Student: The target is small ribosomal subunit protein uS17 from Roseiflexus castenholzii.

Target sequence: MTEGRRRQFKVGRVVSNKMQKTVVVAVDYLKPHPLYRKIVRRTSKFHAHDEQQCQIGDVVRIGETRPLSKTKRWEVVEIIKRNEEA

Starting minibinder sequence: QSMREILDRIIPLAYRMARRTGEDIKEVSRVAEIMALQVEYANEDMEKELREQLMEILRFLEANQ

Predicted complex (target, then binder):
């Protein structure tokens, strides 16, 4: 159901593909730290359903989906760039 | 202003801050590459959230130059 909110997407890199039809995708951001007055790196990891046989190192787009499990609320929508070293 | 233009303004300011504060410049480079990929491959649904994140960083960097 669309409640005036658009589906969320993220772009990140596959860091684990050891689970059946599930990958872990790391999404990095720069975030300000107002207390220390500097920029810090933040990494968020997402469990995404994978039907595209993603490899570690692939750059992928993941999209928000209905919960497929307690921790899996994302799916791989497409592989943007394959890791050529794998 | 496009997200790419915002990112292009962010990157040099982030390096300047990292050099001034002694932060690891290689770390800034690594994350900048990831953010560039996010901006390059963003779709319409990603645009609002990503733009807000980029603008927050830019405003912070401009205020702390």
């Amino acid at each position: 159901m669309t409640e005036g909110r658009r589906r969320q997407f993220k772009v990140g890199r596959v860091v684990s593909n050891k689970m059946q039809k599930t990958v872990v995708v790391a999404v990095d951001y720069l975030k300000p730290h107002p207390l220390y007055r500097k920029i810090v790196r933040r990494t968020s990891k997402f469990h995404a359903h994978d039907e595209q046989q993603c490899q570690i190192g692939d750059v992928v787009r993941i999209g928000e989906t209905r919960p497929l499990s307690k921790t899996k609320r994302w799916e791989v929508v497409e592989i943007i760039k394959r890791n050529e070293e794998a | 202003q496009s997200m790419r233009e915002i990112l292009d303004r962010i990157i040099p300011l982030a390096y300047r801050m990292a050099r001034r504060t002694g932060e690891d410049i290689k770390e800034v480079s690594r994350v900048a590459e990831i953010m560039a990929l996010q901006v390059e491959y963003a779709n319409e649904d990603m645009e609002k959230e990503l733009r807000e994140q980029l603008m927050e960083i830019l405003r912070f960097l401009e205020a702390n130059q």

Tutor: All structures and binding effects here are computed, not measured, so read them as predictions.

Student: With E49L, is binding to the target tightened or loosened?

Tutor: Seemingly neither, in the prediction. Glu49, in the binder's third helix, forms a salt bridge with target Lys10, while leucine finds no lasting partner. The bridge appears dispensable, and the starting design remains our baseline.

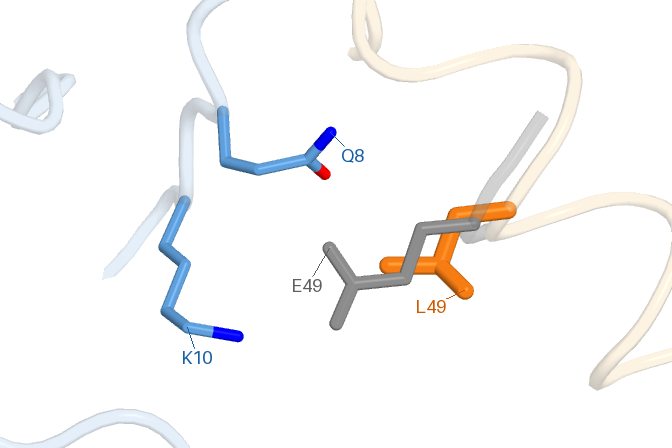
E49L beside target Gln8 and Lys10, with the old side chain gray, the new one orange and target residues blue. Only one of the repeated predictions is pictured each time, with dashes for its possible hydrogen bonds; a bond that most other predictions lack is treated as absent in the text.

Student: Relative to the baseline, would E49N be expected to raise or lower binding?

Tutor: Most likely neither. Asparagine also gives up the bridge to target Lys10. Since polar and hydrophobic replacements fare alike, this position probably contributes little.

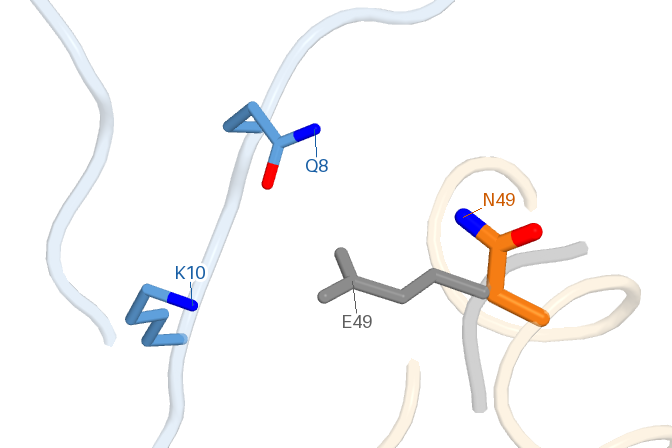
E49N with target Gln8 and Lys10.

Student: Is the interaction likely to be reinforced by E27D?

Tutor: No, it is predicted to stay as is. Glu27, in the binder's second helix, rests against target Arg41 and pairs with its charge. The shorter aspartate keeps the charge but loses steady contact, at no apparent cost.

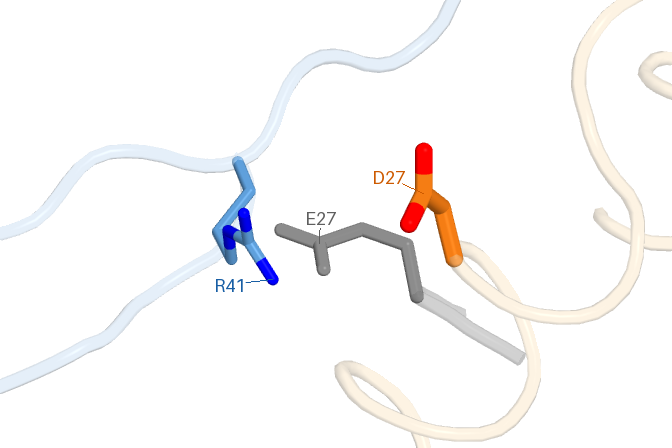
E27D with target Arg41.

Student: What's the binding verdict on M46W?

Tutor: Indifferent: no real change is predicted. Met46, in the binder's third helix, lies against target Phe9, Lys10 and Val11, whereas the bulkier tryptophan only grazes Gln8 and Phe9. Salt bridges form and break elsewhere, perhaps evening things out.

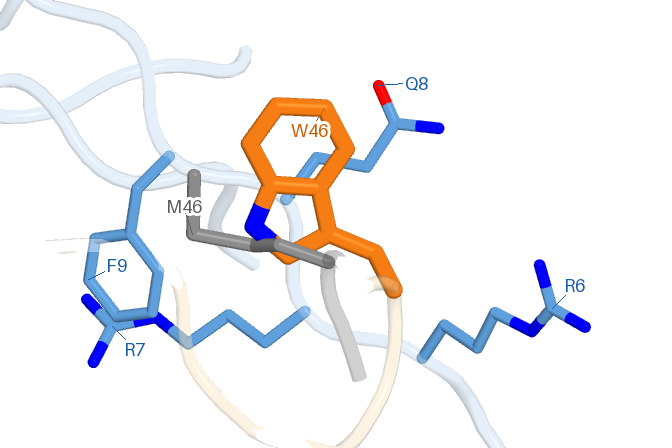
M46W with target Arg6, Arg7, Gln8 and Phe9, the old binder overlaid on the new pose.

Student: Does D45L push affinity up or down?

Tutor: Up, by a large predicted margin, so it enters the baseline. Asp45, early in the binder's third helix, touches target Phe9 and forms a salt bridge with Arg6. Leucine instead lies against Arg6 and Arg7, whose long side chains offer nonpolar surface as well as charge. Elsewhere, binder Glu23 gains a bridge to target Lys38, and binder Tyr41 settles against target Arg61. Better packing or leucine's greater preference for helices could explain the gain.

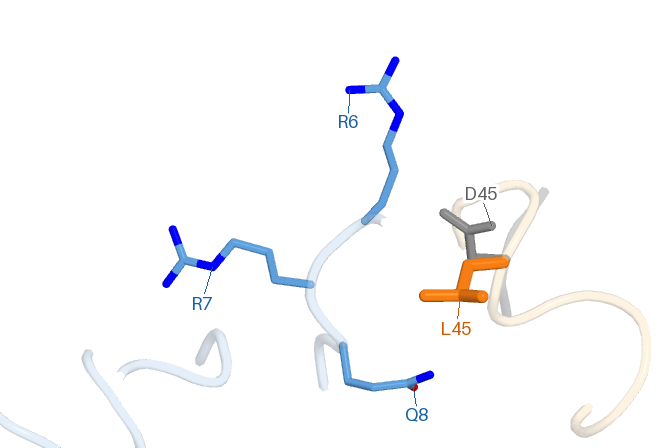
D45L with target Arg6, Arg7 and Gln8, the old binder overlaid on the new pose.

Student: Does M17Y tighten or loosen binding?

Tutor: It loosens predicted binding greatly, so Met17 stays. In the binder's first helix, methionine contacts target Lys38 and Ile39. Tyrosine keeps both and adds a hydrogen bond to the Ile39 backbone, while binder Thr21 loses touch with Lys38. The rigid ring may fit less comfortably, but the contacts don't explain so large a drop.

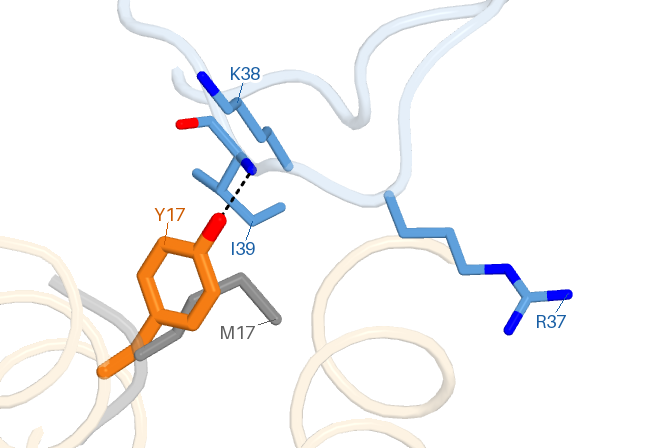
M17Y with target Arg37, Lys38 and Ile39.

Student: Would L37V be expected to raise or lower binding?

Tutor: Lower it, most likely, and by a lot. Leu37, in the binder's second helix, nestles against target Val11 and Ile80. The shorter valine only brushes Val11 and Val59. The pose shifts, and binder Met17 and Thr21 come away from target Lys38. Leucine's reach into this hydrophobic patch seems to seat the binder, and it is kept.

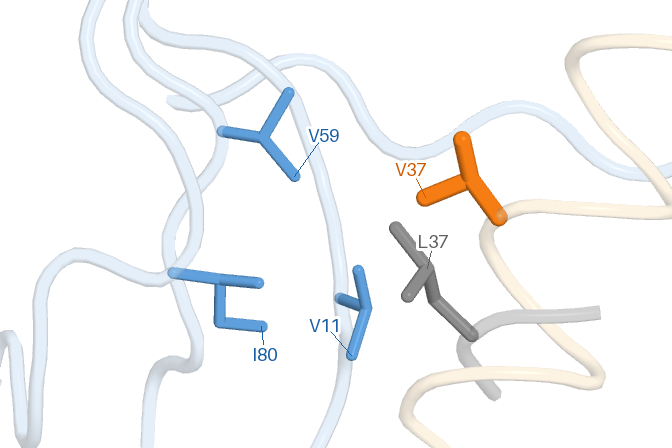
L37V with target Val11, Val59 and Ile80.

Student: Is I57L likely to reinforce the interaction?

Tutor: Yes, the prediction is for stronger binding, and it joins the baseline. Ile57, in the binder's third helix, touches only target Leu30, while leucine reaches Lys31 and Pro32 too. Moving the branch outward probably suits this strand's shape. Binder Asn64 also gains contact with target Arg37, although binder Met17 and Leu61 let go of target Ile39.

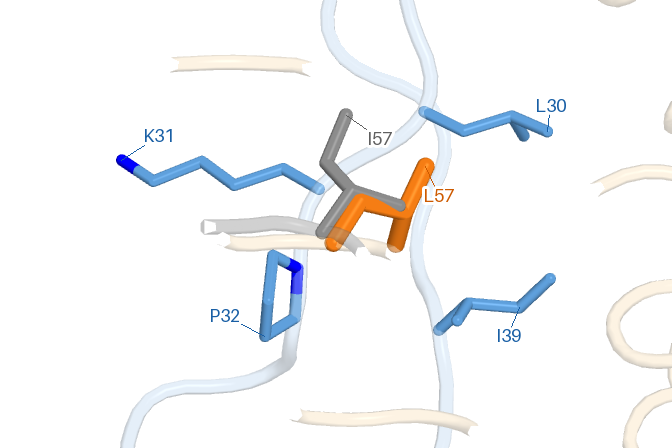
I57L with target Leu30, Lys31, Pro32 and Ile39.

Student: What's the verdict on L45E?

Tutor: Indifferent: modeled binding hardly changes, so Leu45 stays. In this baseline, leucine leans on target Arg7, while glutamate leans on Arg6. Hydrophobicity alone therefore seems unlikely to explain leucine's advantage over aspartate. Both leucine and glutamate are larger than aspartate and better helix formers, which may matter more than charge.

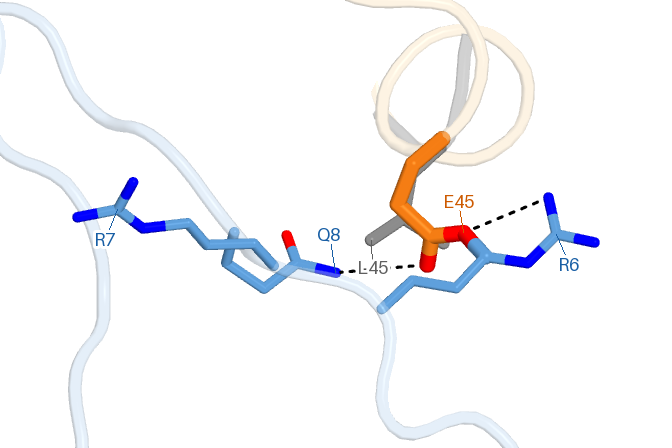
L45E with target Arg6, Arg7 and Gln8.

Student: In your opinion, does V31T move affinity up or down?

Tutor: Neither direction, by the prediction. Val31, in the binder's second helix, meets target Asp28, Tyr29, Leu30 and Arg41. Threonine has nearly the same shape and keeps those neighbors, so its hydroxyl seems tolerated without helping. Valine remains.

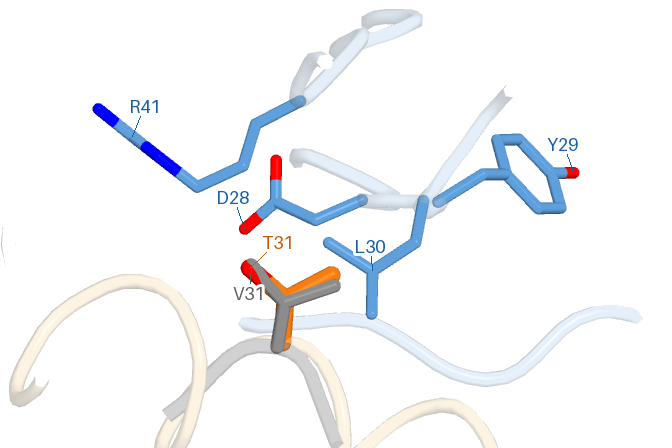
V31T with target Asp28, Tyr29, Leu30 and Arg41.

Student: With Q1M, is binding tightened or loosened?

Tutor: Neither, as modeled. This is the binder's N-terminal residue, and neither glutamine nor methionine makes lasting contact with the target.

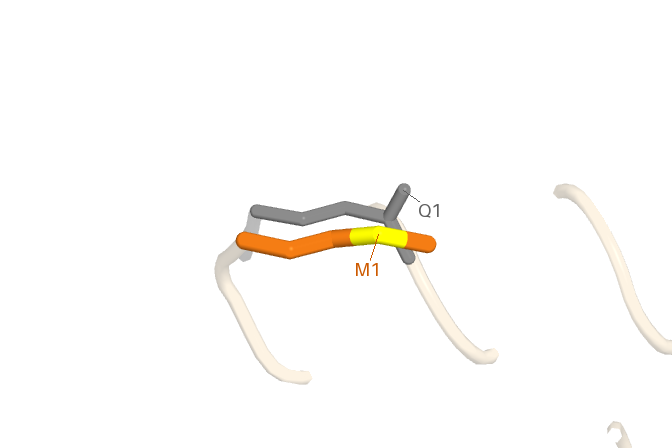
Q1M, with no target residue near enough to draw.

Student: Should we expect E23D to raise or lower binding?

Tutor: It is expected to leave binding about unchanged. Glu23, in a binder loop, forms a salt bridge with target Lys38, while aspartate only skims Lys38 and Ile39. This bridge appeared alongside D45L, but losing it so cheaply suggests it was not the main source of that gain.

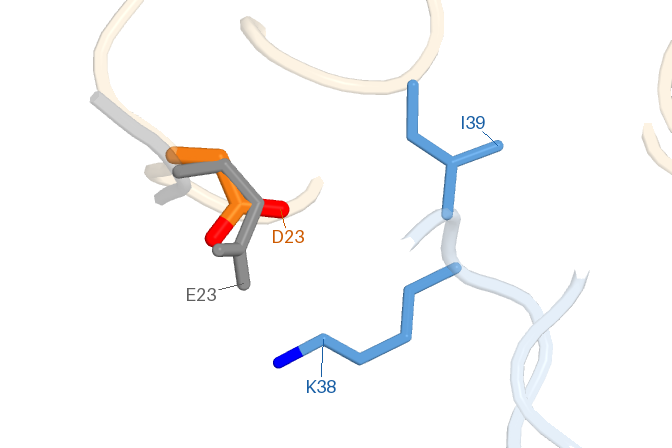
E23D with target Lys38 and Ile39.

Student: Is the interaction likely to be reinforced by F60V?

Tutor: No, it is predicted to be severely undermined. Phe60, in the binder's third helix, spreads across target Pro32, Arg37, Lys38 and Ile39. Valine reaches only Pro32. It is probably too small to cover the surface that the ring does, so Phe60 stays.

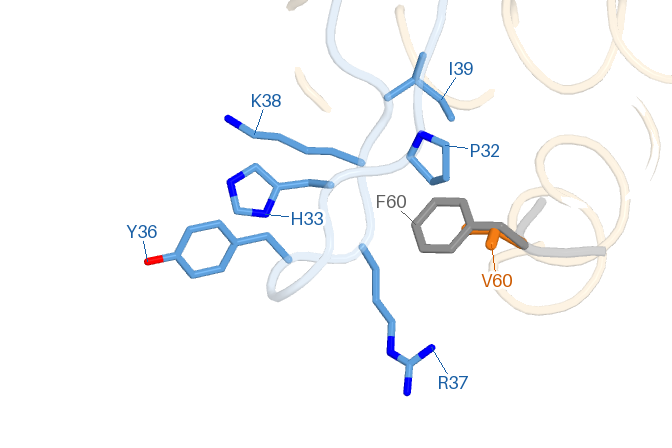
F60V with target Pro32, His33, Tyr36, Arg37, Lys38 and Ile39.

Student: What's the binding verdict on E27Q?

Tutor: Indifferent: no real change in computed binding. Glutamine still touches target Arg41 but cannot form the salt bridge that binder Glu27 makes. Together with E27D, this suggests the charge pair is optional.

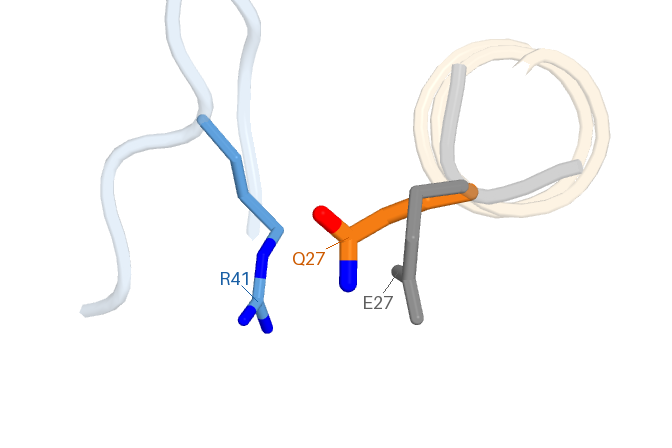
E27Q with target Arg41.

Student: Does F60Y send affinity up or down?

Tutor: Neither way, according to the prediction, so the baseline stands. Tyrosine keeps the ring against target Pro32 and Ile39, and trades packing with Arg37 and Lys38 for hydrogen bonds to the backbones of Tyr36 and Lys38. Set beside valine, this suggests a large ring is what counts, with no net benefit from the added bonds.

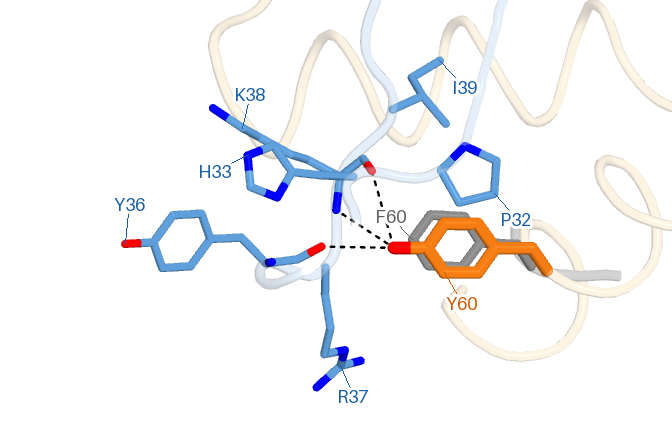
F60Y with target Pro32, His33, Tyr36, Arg37, Lys38 and Ile39.

Student: With Q38N, is binding tightened or loosened?

Tutor: Tightened, by the look of the prediction, and it is carried forward. In the baseline, Gln38 of the binder's second helix simply rests on target Val11. Asparagine keeps that contact and hydrogen-bonds to the Val11 backbone. Glutamine makes such a bond in the starting design, so the shorter amide may just be better placed to hold it in this pose.

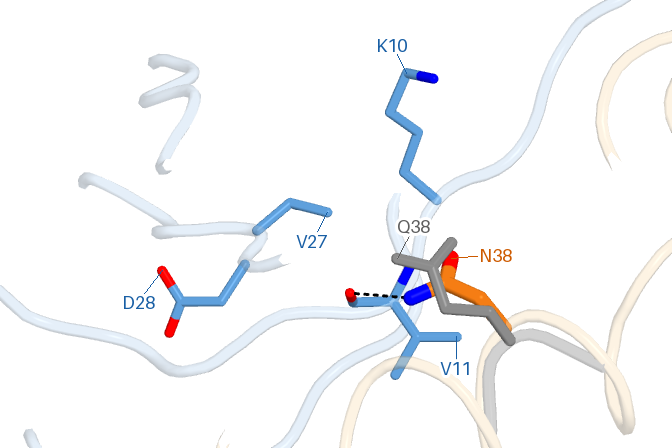
Q38N with target Lys10, Val11, Val27 and Asp28.

Student: Which design comes out best overall?

Tutor: The one combining D45L, I57L and Q38N. It is predicted to bind far better than the start, and its interface is modeled with confidence.

Final sequence: QSMREILDRIIPLAYRMARRTGEDIKEVSRVAEIMALNVEYANELMEKELREQLMELLRFLEANQ

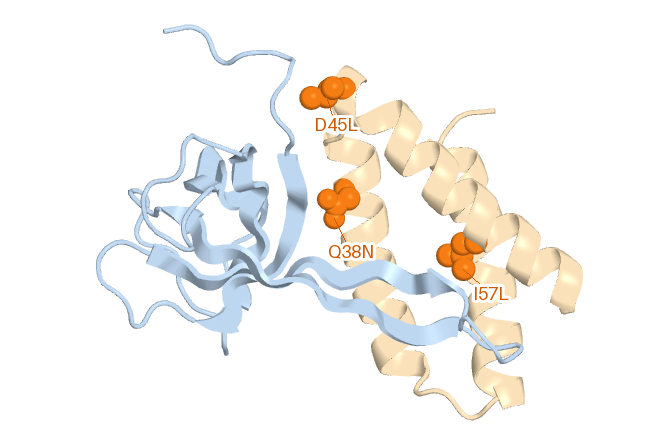
The whole final complex, with the target pale blue, the binder pale orange and the side chains changed by Q38N, D45L and I57L as orange spheres.

Student: So what does this target want from a binder?

Tutor: The predictions favor side chains shaped to fit its strands and neighboring loops. On the binder's second helix, that means leucine at 37 reaching target Val11, and asparagine at 38 bonding to the same residue's backbone. On the third helix, they favor leucine or glutamate over aspartate at 45, beside target Arg6 and Arg7; leucine at 57, along target Leu30 to Pro32; and phenylalanine or tyrosine at 60, over target Pro32 and Ile39. On the first helix, flexible methionine suits position 17, near target Lys38.

They argue against shrinking binder positions 37 or 60 to valine, or putting tyrosine at 17. Although the site is rich in lysine and arginine, the salt bridges from binder positions 23, 27 and 49 each appear expendable, so preserve close packing before pursuing charge pairs.